Student: The target is a type II toxin-antitoxin system RelE/ParE family toxin from Nonomuraea.

Its sequence is: MKVPVHFAPGVKDALRLAPLTLRASIVDALLDLADDPTPPDAVPYAEIPGAYELVTPTFRALYTYGPDDIDHVSIWVLHINT

The starting nanobody is: QVQLQESGGGLVQAGGSLRLSCTTSGRTSSLKSISWFRQAPGEEREFVGAIDWIEIFTDYADSVKGRFTISRDNAKNTFYLQMNSLKTEDTAVYYCAASERVIDRRPENAAYWGQGTQVTVSS

The predicted pose of the binder on its target:
């Protein structure tokens, strides 16, 4: 069961410009995140409540996981740093 | 257990349009991409196009670029193949396939297949 994944403005477009191997790695990791939103390698991001940073050898993804409104849980990818 | 069901095939005149649907059900959590393939009589299955499960990356065969578009519905249970400017050479059985891998054009990397839907383009 996958949690919906949304992207802050510009993040999707930036991913489409990444080199193919890196883009595939990021997409693969985000799909795994949708299935398991708080894995051991996702560290709480102290400056933003409900935010986490997924840390991998080739990129970092800043995201939130939690309700968008009263009844919905989703992931919002805020930024990807390579 | 993942099930894929194609629908929307039929007879259409050259220059026309048709939209195919691929409805996914079952345990889809391991799936990472959906692809469309087609097979004409006496031919090998041919890659048509693919989209990843979160819609970042799409890939299309050169023969269909600019004419075919893959998309996903709001409920995320159905993928579409919009086929515009159809040609008689597009006549084939169209299959959707699902993979646990990021997009790869090779049919052997698909984990699940639909049963296919016939598209016939008449002149």
């Amino acid at each position: 069961m996958k949690v919906p994944v949304h992207f802050a403005p510009g993040v999707k477009d930036a991913l489409r410009l990444a080199p193919l191997t890196l883009r595939a790695s990021i997409v693969d990791a985000l799909l795994d995140l949708a299935d398991d939103p708080t894995p051991p390698d996702a560290v709480p991001y102290a400056e933003i409540p409900g935010a986490y940073e997924l840390v991998t050898p080739t990129f970092r993804a800043l995201y939130t996981y939690g309700p968008d409104d009263i009844d919905h849980v989703s992931i919002w990818v805020l930024h990807i740093n390579t | 257990q993942v099930q894929l069901q194609e629908s929307g095939g039929g007879l259409v005149q050259a220059g026309g349009s048709l939209r195919l649907s691929c409805t996914t059900s079952g345990r889809t959590s391991s799936l990472k991409s959906i692809s469309w393939f087609r097979q004409a009589p006496g031919e090998e299955r041919e890659f048509v196009g693919a989209i990843d499960w979160i819609e970042i990356f799409t890939d299309y065969a050169d023969s269909v670029k600019g004419r075919f578009t893959i998309s996903r519905d709001n409920a995320k249970n159905t993928f579409y193949l919009q086929m515009n400017s159809l040609k008689t050479e597009d006549t084939a059985v169209y299959y959707c396939a699902a993979s646990e891998r990021v997009i790869d054009r090779r049919p052997e990397n698909a984990a699940y297949w639909g049963q296919g839907t016939q598209v016939t383009v008449s002149s």

All structures and binding outcomes here are computer predictions rather than measurements.

Will changing the binder's Ile54 to Met and Val102 to Arg let it engage the target more strongly?

Tutor: No, far less strongly, according to the prediction. Ile54 in CDR2 rests against the target's Val27, Leu30 and Leu31, while Val102 in CDR3 meets its Ala24 and Asp28. The variant cannot be placed reliably on the target. Longer side chains may fit poorly against this helix, but neither change can be blamed alone. The starting nanobody remains the parent sequence.

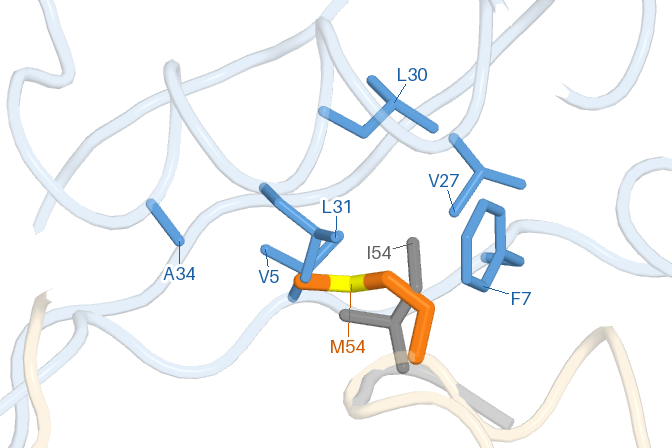
Ile54 to Met, with the old side chain gray, the new one orange, and target Val5, Phe7, Val27, Leu30, Leu31 and Ala34 blue. Throughout, dashed lines are the polar contacts of just the one model drawn; the discussion ignores those that don't recur across predictions.

Student: Would Ile54 to Leu likely compromise the binder's hold?

Tutor: Unlikely; the hold would probably tighten greatly. Leucine keeps the target's Leu30 and Leu31, trades Val27 for Phe7, and adds a backbone hydrogen bond to Lys12. The binder's Phe57 also gains target Ile26. Leucine is the same size as isoleucine but branches farther from the backbone, which may suit this hydrophobic patch. This variant becomes the parent sequence.

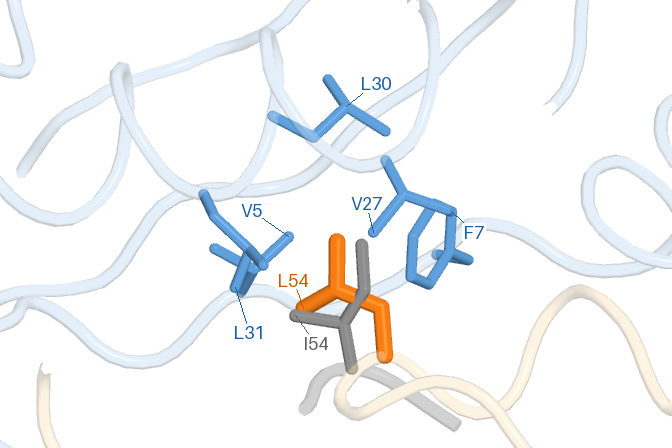
Ile54 to Leu, beside target Val5, Phe7, Val27, Leu30 and Leu31.

Student: Does Asp52 to Met bring about stronger binding than that of the parent sequence?

Tutor: No, predicted binding weakens sharply. Asp52 lies against the target's Val27, and with methionine no dependable bound arrangement emerges. A hydrophobic neighbour might seem to invite methionine, but perhaps only a short side chain fits. Asp52 stays.

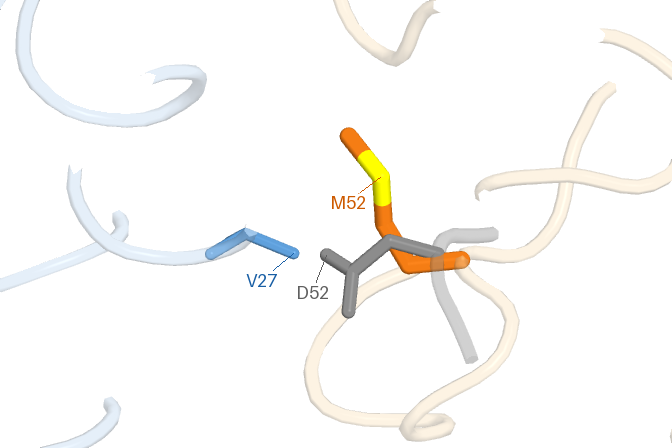
Asp52 to Met, beside target Val27.

Student: True or false: the Phe57 to Ile variant and the parent sequence bind about equally.

Tutor: False; the variant is predicted to bind better. Phenylalanine contacts the target's Leu15, Arg16, Arg23, Ile26 and Val27. With isoleucine the binder shifts, and this position covers Leu20, Arg23, Ala24 and Val27.

Binder Lys32 gains a salt bridge to target Asp32, and binder Leu54 reaches target Val5. The binder's Ile56 picks up target Lys12 but loses its backbone hydrogen bond to Arg16. The smaller side chain may let the whole interface settle more comfortably. Ile57 is carried forward.

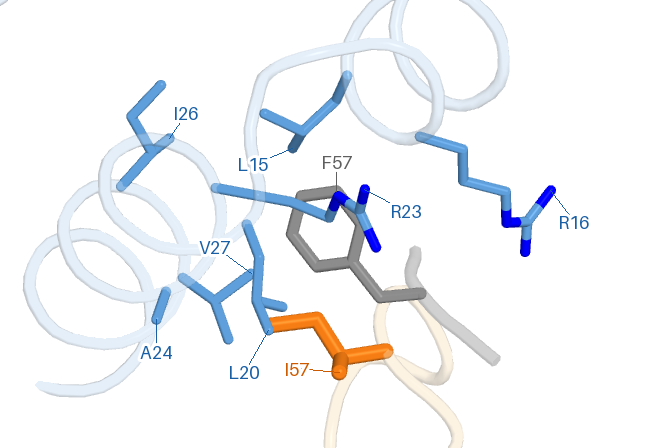
Phe57 to Ile, among target Leu15, Arg16, Leu20, Arg23, Ala24, Ile26 and Val27.

Student: Relative to the parent sequence, Val102 to Tyr would favor binding. True or false?

Tutor: False; it is expected to disfavor binding heavily. Valine now sits against the target's Val27 and Asp28, whereas tyrosine meets Ala24 and Val27. In CDR2, Leu54 loses target Val5 and Ile56 loses target Arg23, suggesting that the bulky ring nudges the binder out of place. Val102 stays.

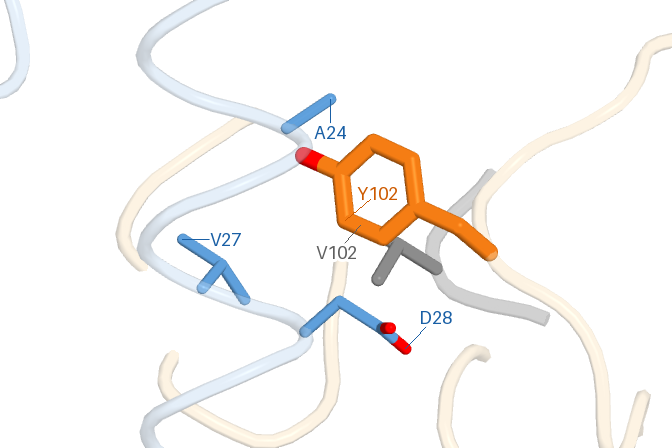
Val102 to Tyr, near target Ala24, Val27 and Asp28.

Student: Will Ile57 to Trp let the binder engage the target more strongly?

Tutor: No, much less strongly in the model. Isoleucine spans the target's Leu20, Arg23, Ala24 and Val27, but tryptophan retains only Leu20. Its double ring is probably too large to nestle against the helix, so the change is dropped.

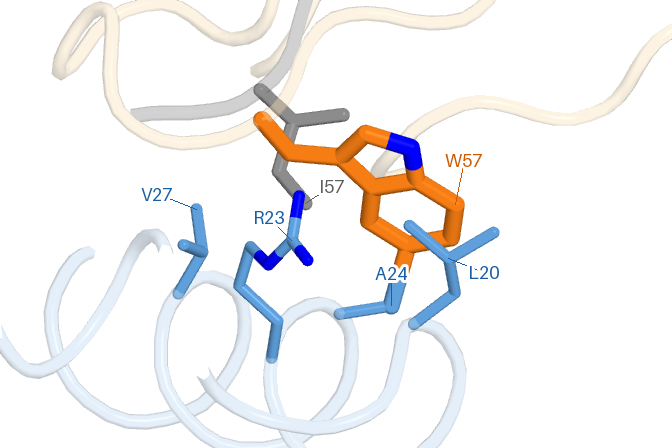
Ile57 to Trp, near target Leu20, Arg23, Ala24 and Val27.

Student: Would Lys32 to Leu together with Glu55 to Ser likely compromise the hold?

Tutor: Yes, the predicted loss is severe, and neither is kept. Lys32 in CDR1 forms salt bridges with the target's Asp28 and Asp32 and leans on its Leu31. The binder's Glu55 makes a backbone hydrogen bond to target Arg16. The variant finds no convincing placement. Removing the positive charge beside two aspartates is a plausible cause, though the lysine change is not tested alone.

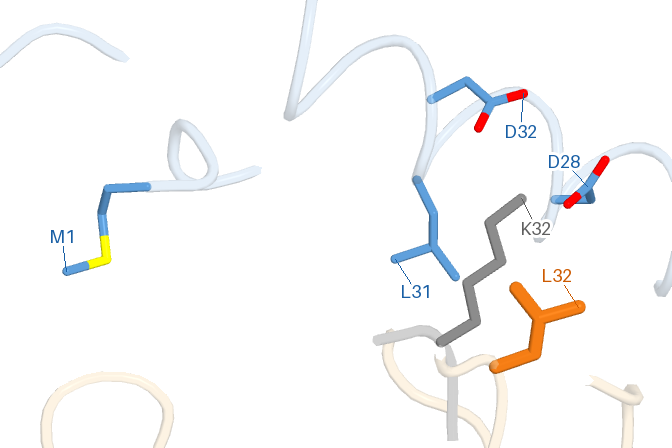
Lys32 to Leu, beside target Met1, Asp28, Leu31 and Asp32.

Student: Does Glu55 to Gly bring about stronger binding?

Tutor: No; computed binding roughly matches the parent sequence. The hydrogen bond to target Arg16 survives because it uses the backbone, and binder Thr28 gains a backbone hydrogen bond to target Lys2. The glutamate side chain seems to contribute little, which also points suspicion toward the lysine change in the previous pair. Glu55 stays.

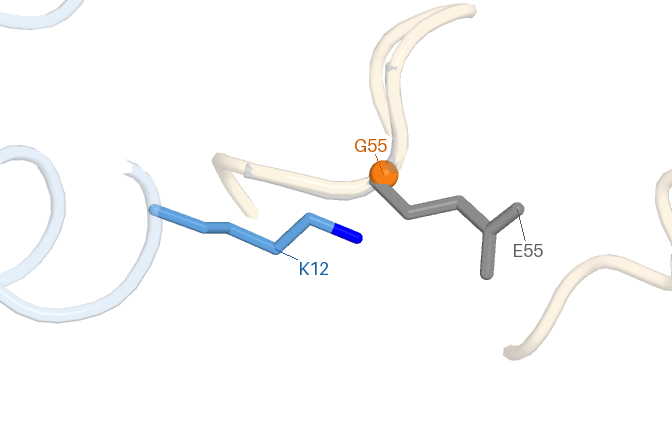
Glu55 to Gly, near target Lys12.

Student: Suppose I claim that changing the binder's Leu31 to Ser leaves binding about equal. True or false?

Tutor: True, as modelled. This leucine has no consistent contact with the target, and serine only grazes the target's Lys2. The side chain apparently matters little at this edge of the interface. The parent sequence is unchanged.

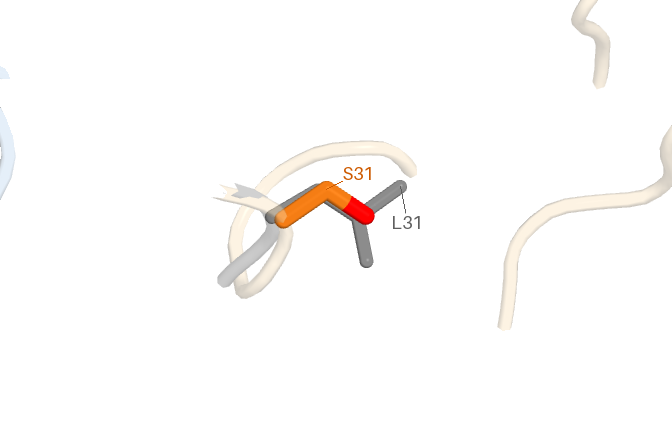
Binder Leu31 to Ser, with no target residue close enough to draw.

Student: True or false: Val102 to Gln would favor binding.

Tutor: False; predicted binding falls steeply. Glutamine touches and hydrogen-bonds to the target's Asp28 but gives up valine's contact with Val27, while binder Ile57 loses target Leu20. A new hydrogen bond need not repay lost hydrophobic packing, since polar groups must shed water to form it. Valine is retained.

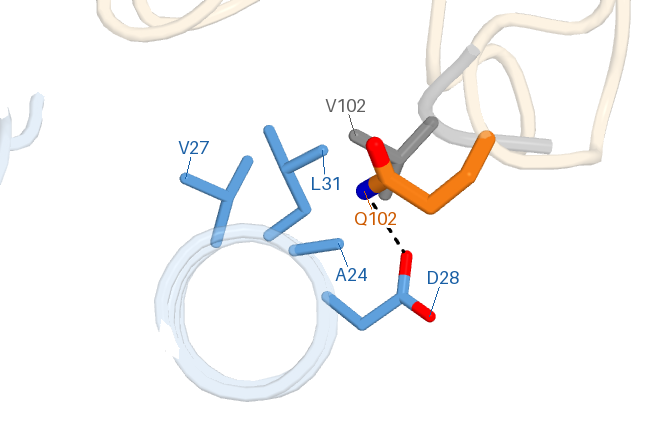
Val102 to Gln, beside target Ala24, Val27, Asp28 and Leu31.

Student: Will Ser29 to Asp let the binder engage more strongly?

Tutor: No, it is predicted to engage about as strongly. Serine rests on the target's Met1. Aspartate keeps that contact and adds hydrogen bonds to the backbone of Met1 and Lys2, but brings its negative charge near target Asp35. The gains and the repulsion may cancel. Ser29 stays.

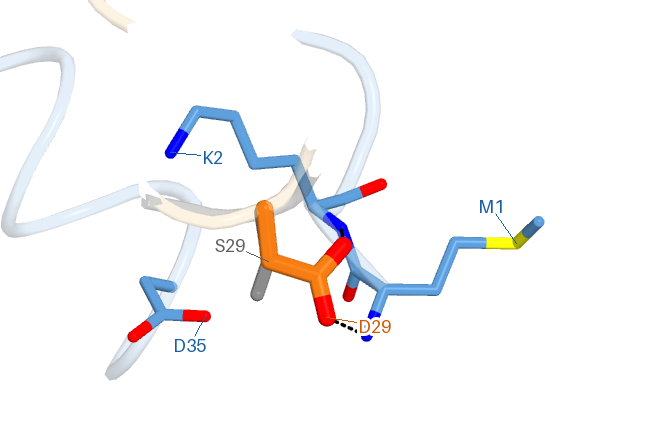
Ser29 to Asp, near target Met1, Lys2 and Asp35.

Student: Would Trp53 to Phe with Glu100 to Arg likely compromise the hold?

Tutor: Unlikely; the hold is expected to tighten. Phenylalanine keeps tryptophan's contact with the target's Leu31 and adds Lys2, while binder Ser30 gains a backbone hydrogen bond to target Asp35. Neither glutamate nor arginine at binder position 100 makes a lasting contact, although a more positive charge could suit this acidic target from a distance. The credit cannot be divided, and both changes enter the parent sequence.

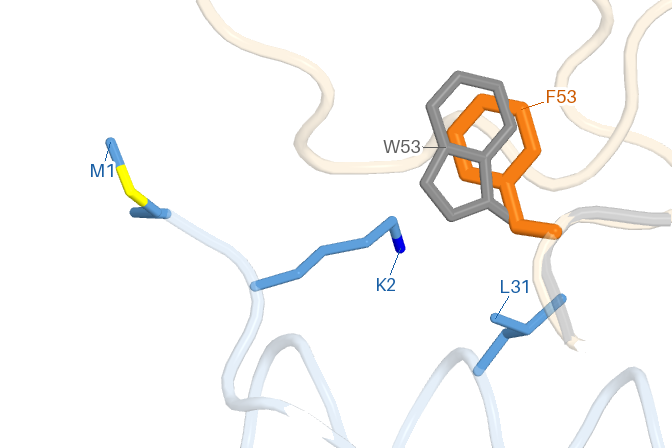
Trp53 to Phe, beside target Met1, Lys2 and Leu31.

Student: Does Ile57 to Glu bring about stronger binding than that of this new parent sequence?

Tutor: No, modelled binding weakens. Glutamate forms a salt bridge with the target's Arg23 and still lies against it, but loses isoleucine's contacts with Leu20, Ala24 and Val27. The charge pair seems a poor exchange for covering that nonpolar surface, and Ile57 stays.

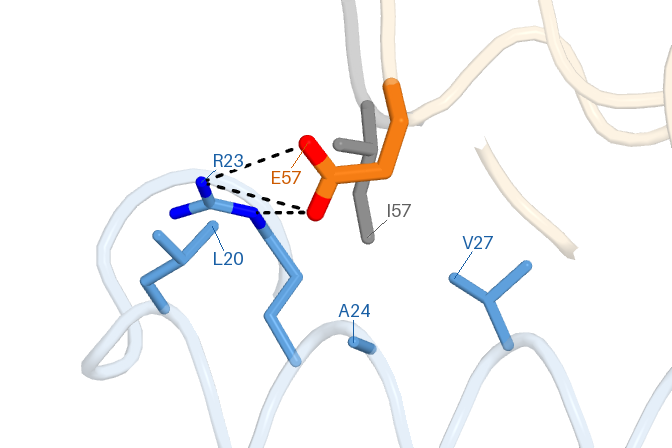
Ile57 to Glu, near target Leu20, Arg23, Ala24 and Val27.

Student: A variant with Thr28 to Asp and Ile57 to Gln binds about as well as the parent sequence. True or false?

Tutor: False; it is predicted to bind worse. Thr28 only brushes the target's Lys2, and aspartate there has no stable partner. Gln57 keeps target Arg23, Ala24 and Val27 and hydrogen-bonds to Arg23, but loses Leu20. Binder Ser29 gains hydrogen bonds to target Lys2 and Asp35, while binder Ser30 loses its bond to Asp35 and Phe53 leaves target Leu31. A cost for polarity at position 57 would agree with the glutamate variant, but either change could contribute. Neither is kept.

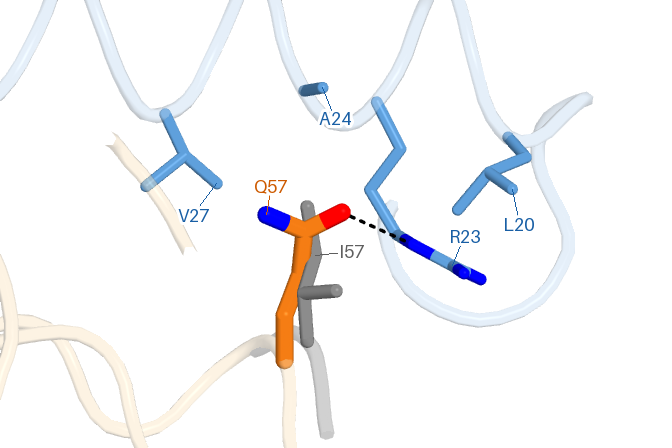
Ile57 to Gln, beside target Leu20, Arg23, Ala24 and Val27.

Student: True or false: relative to the parent sequence, Ile56 to Gln would favor binding.

Tutor: False; the prediction strongly disfavors it. Isoleucine contacts the target's Lys12, Leu15, Arg23 and Val27. Glutamine keeps Leu15 and Val27 and adds Phe7, but loses Lys12 and Arg23. Binder Leu54 gains target Val27, while binder Glu55 loses its backbone hydrogen bond to target Arg16. Placing an amide among hydrophobic side chains is probably costly, and Ile56 stays.

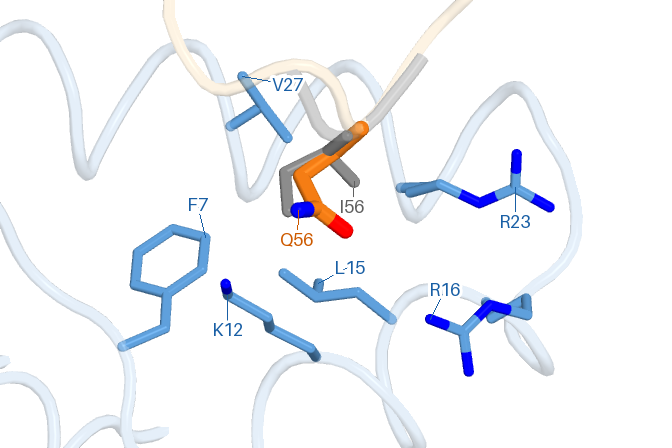
Ile56 to Gln, among target Phe7, Lys12, Leu15, Arg16, Arg23 and Val27.

Student: Will Ser30 to Gly let the binder engage more strongly?

Tutor: No, about as strongly in the prediction. Glycine preserves the backbone hydrogen bond to target Asp35, which presumably makes the serine side chain dispensable. Binder Ser29 adds a hydrogen bond to the backbone of target Met1 without evident benefit. Ser30 remains.

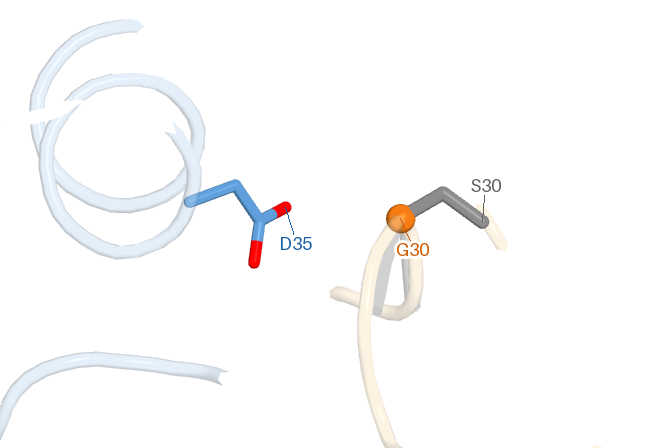
Ser30 to Gly, near target Asp35.

Student: Would Glu55 to Trp likely compromise the hold?

Tutor: Yes, the hold is expected to loosen, so the change is dropped. Both residues make the same backbone hydrogen bond to target Arg16, and the contacts do not explain the loss. Since glycine is tolerated here, tryptophan's bulk is a likelier cause than the missing charge.

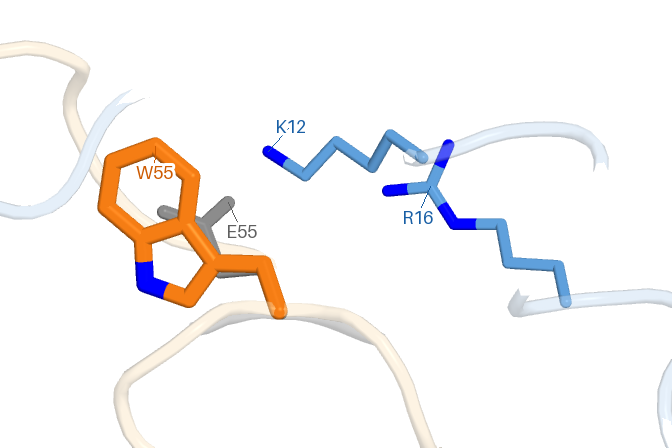
Glu55 to Trp, beside target Lys12 and Arg16.

Student: Which design comes out best overall?

Tutor: The one carrying Trp53 to Phe, Ile54 to Leu, Phe57 to Ile and Glu100 to Arg, which is predicted to bind far better than the start, with a confidently modelled interface.

Its sequence is: QVQLQESGGGLVQAGGSLRLSCTTSGRTSSLKSISWFRQAPGEEREFVGAIDFLEIITDYADSVKGRFTISRDNAKNTFYLQMNSLKTEDTAVYYCAASRRVIDRRPENAAYWGQGTQVTVSS

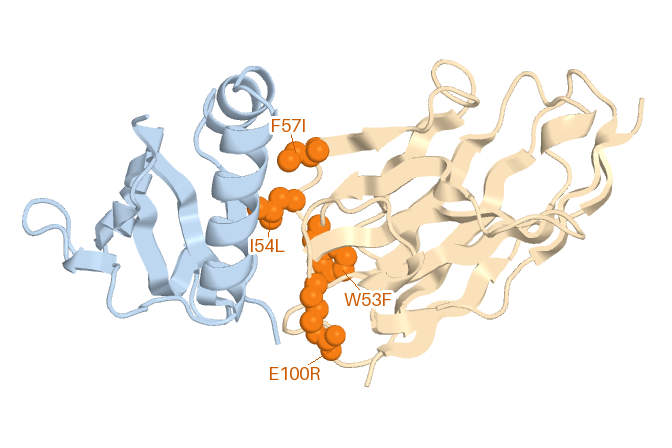
The whole final complex, with the target pale blue, the binder pale orange and the side chains that differ from the start as orange spheres.

Student: What does this target want from a binder?

Tutor: The predictions favor medium-sized hydrophobic side chains in CDR2, set mainly against the target's helices. Leu54 covers target Val5, Leu30 and Leu31; Ile56 covers Lys12, Leu15, Arg23 and Val27; and Ile57 covers Leu20, Arg23, Ala24 and Val27. Shape matters too: leucine beats isoleucine at 54, and isoleucine beats both aromatics tried at 57.

Around that core, they favor the binder's compact Asp52 and Val102 beside target Val27, and apparently a positive Lys32 facing target Asp28 and Asp32. Phe53 and Arg100 are supported only as a pair. Binder positions 29 to 31 tolerate the small residues tried, and positions 30 and 55 bond through the backbone, so even glycine serves.

The predictions argue against methionine at 52, tryptophan at 55 or 57, and tyrosine at 102. They also discourage polar replacements at 56, 57 and 102, even where these offer a new hydrogen bond or salt bridge.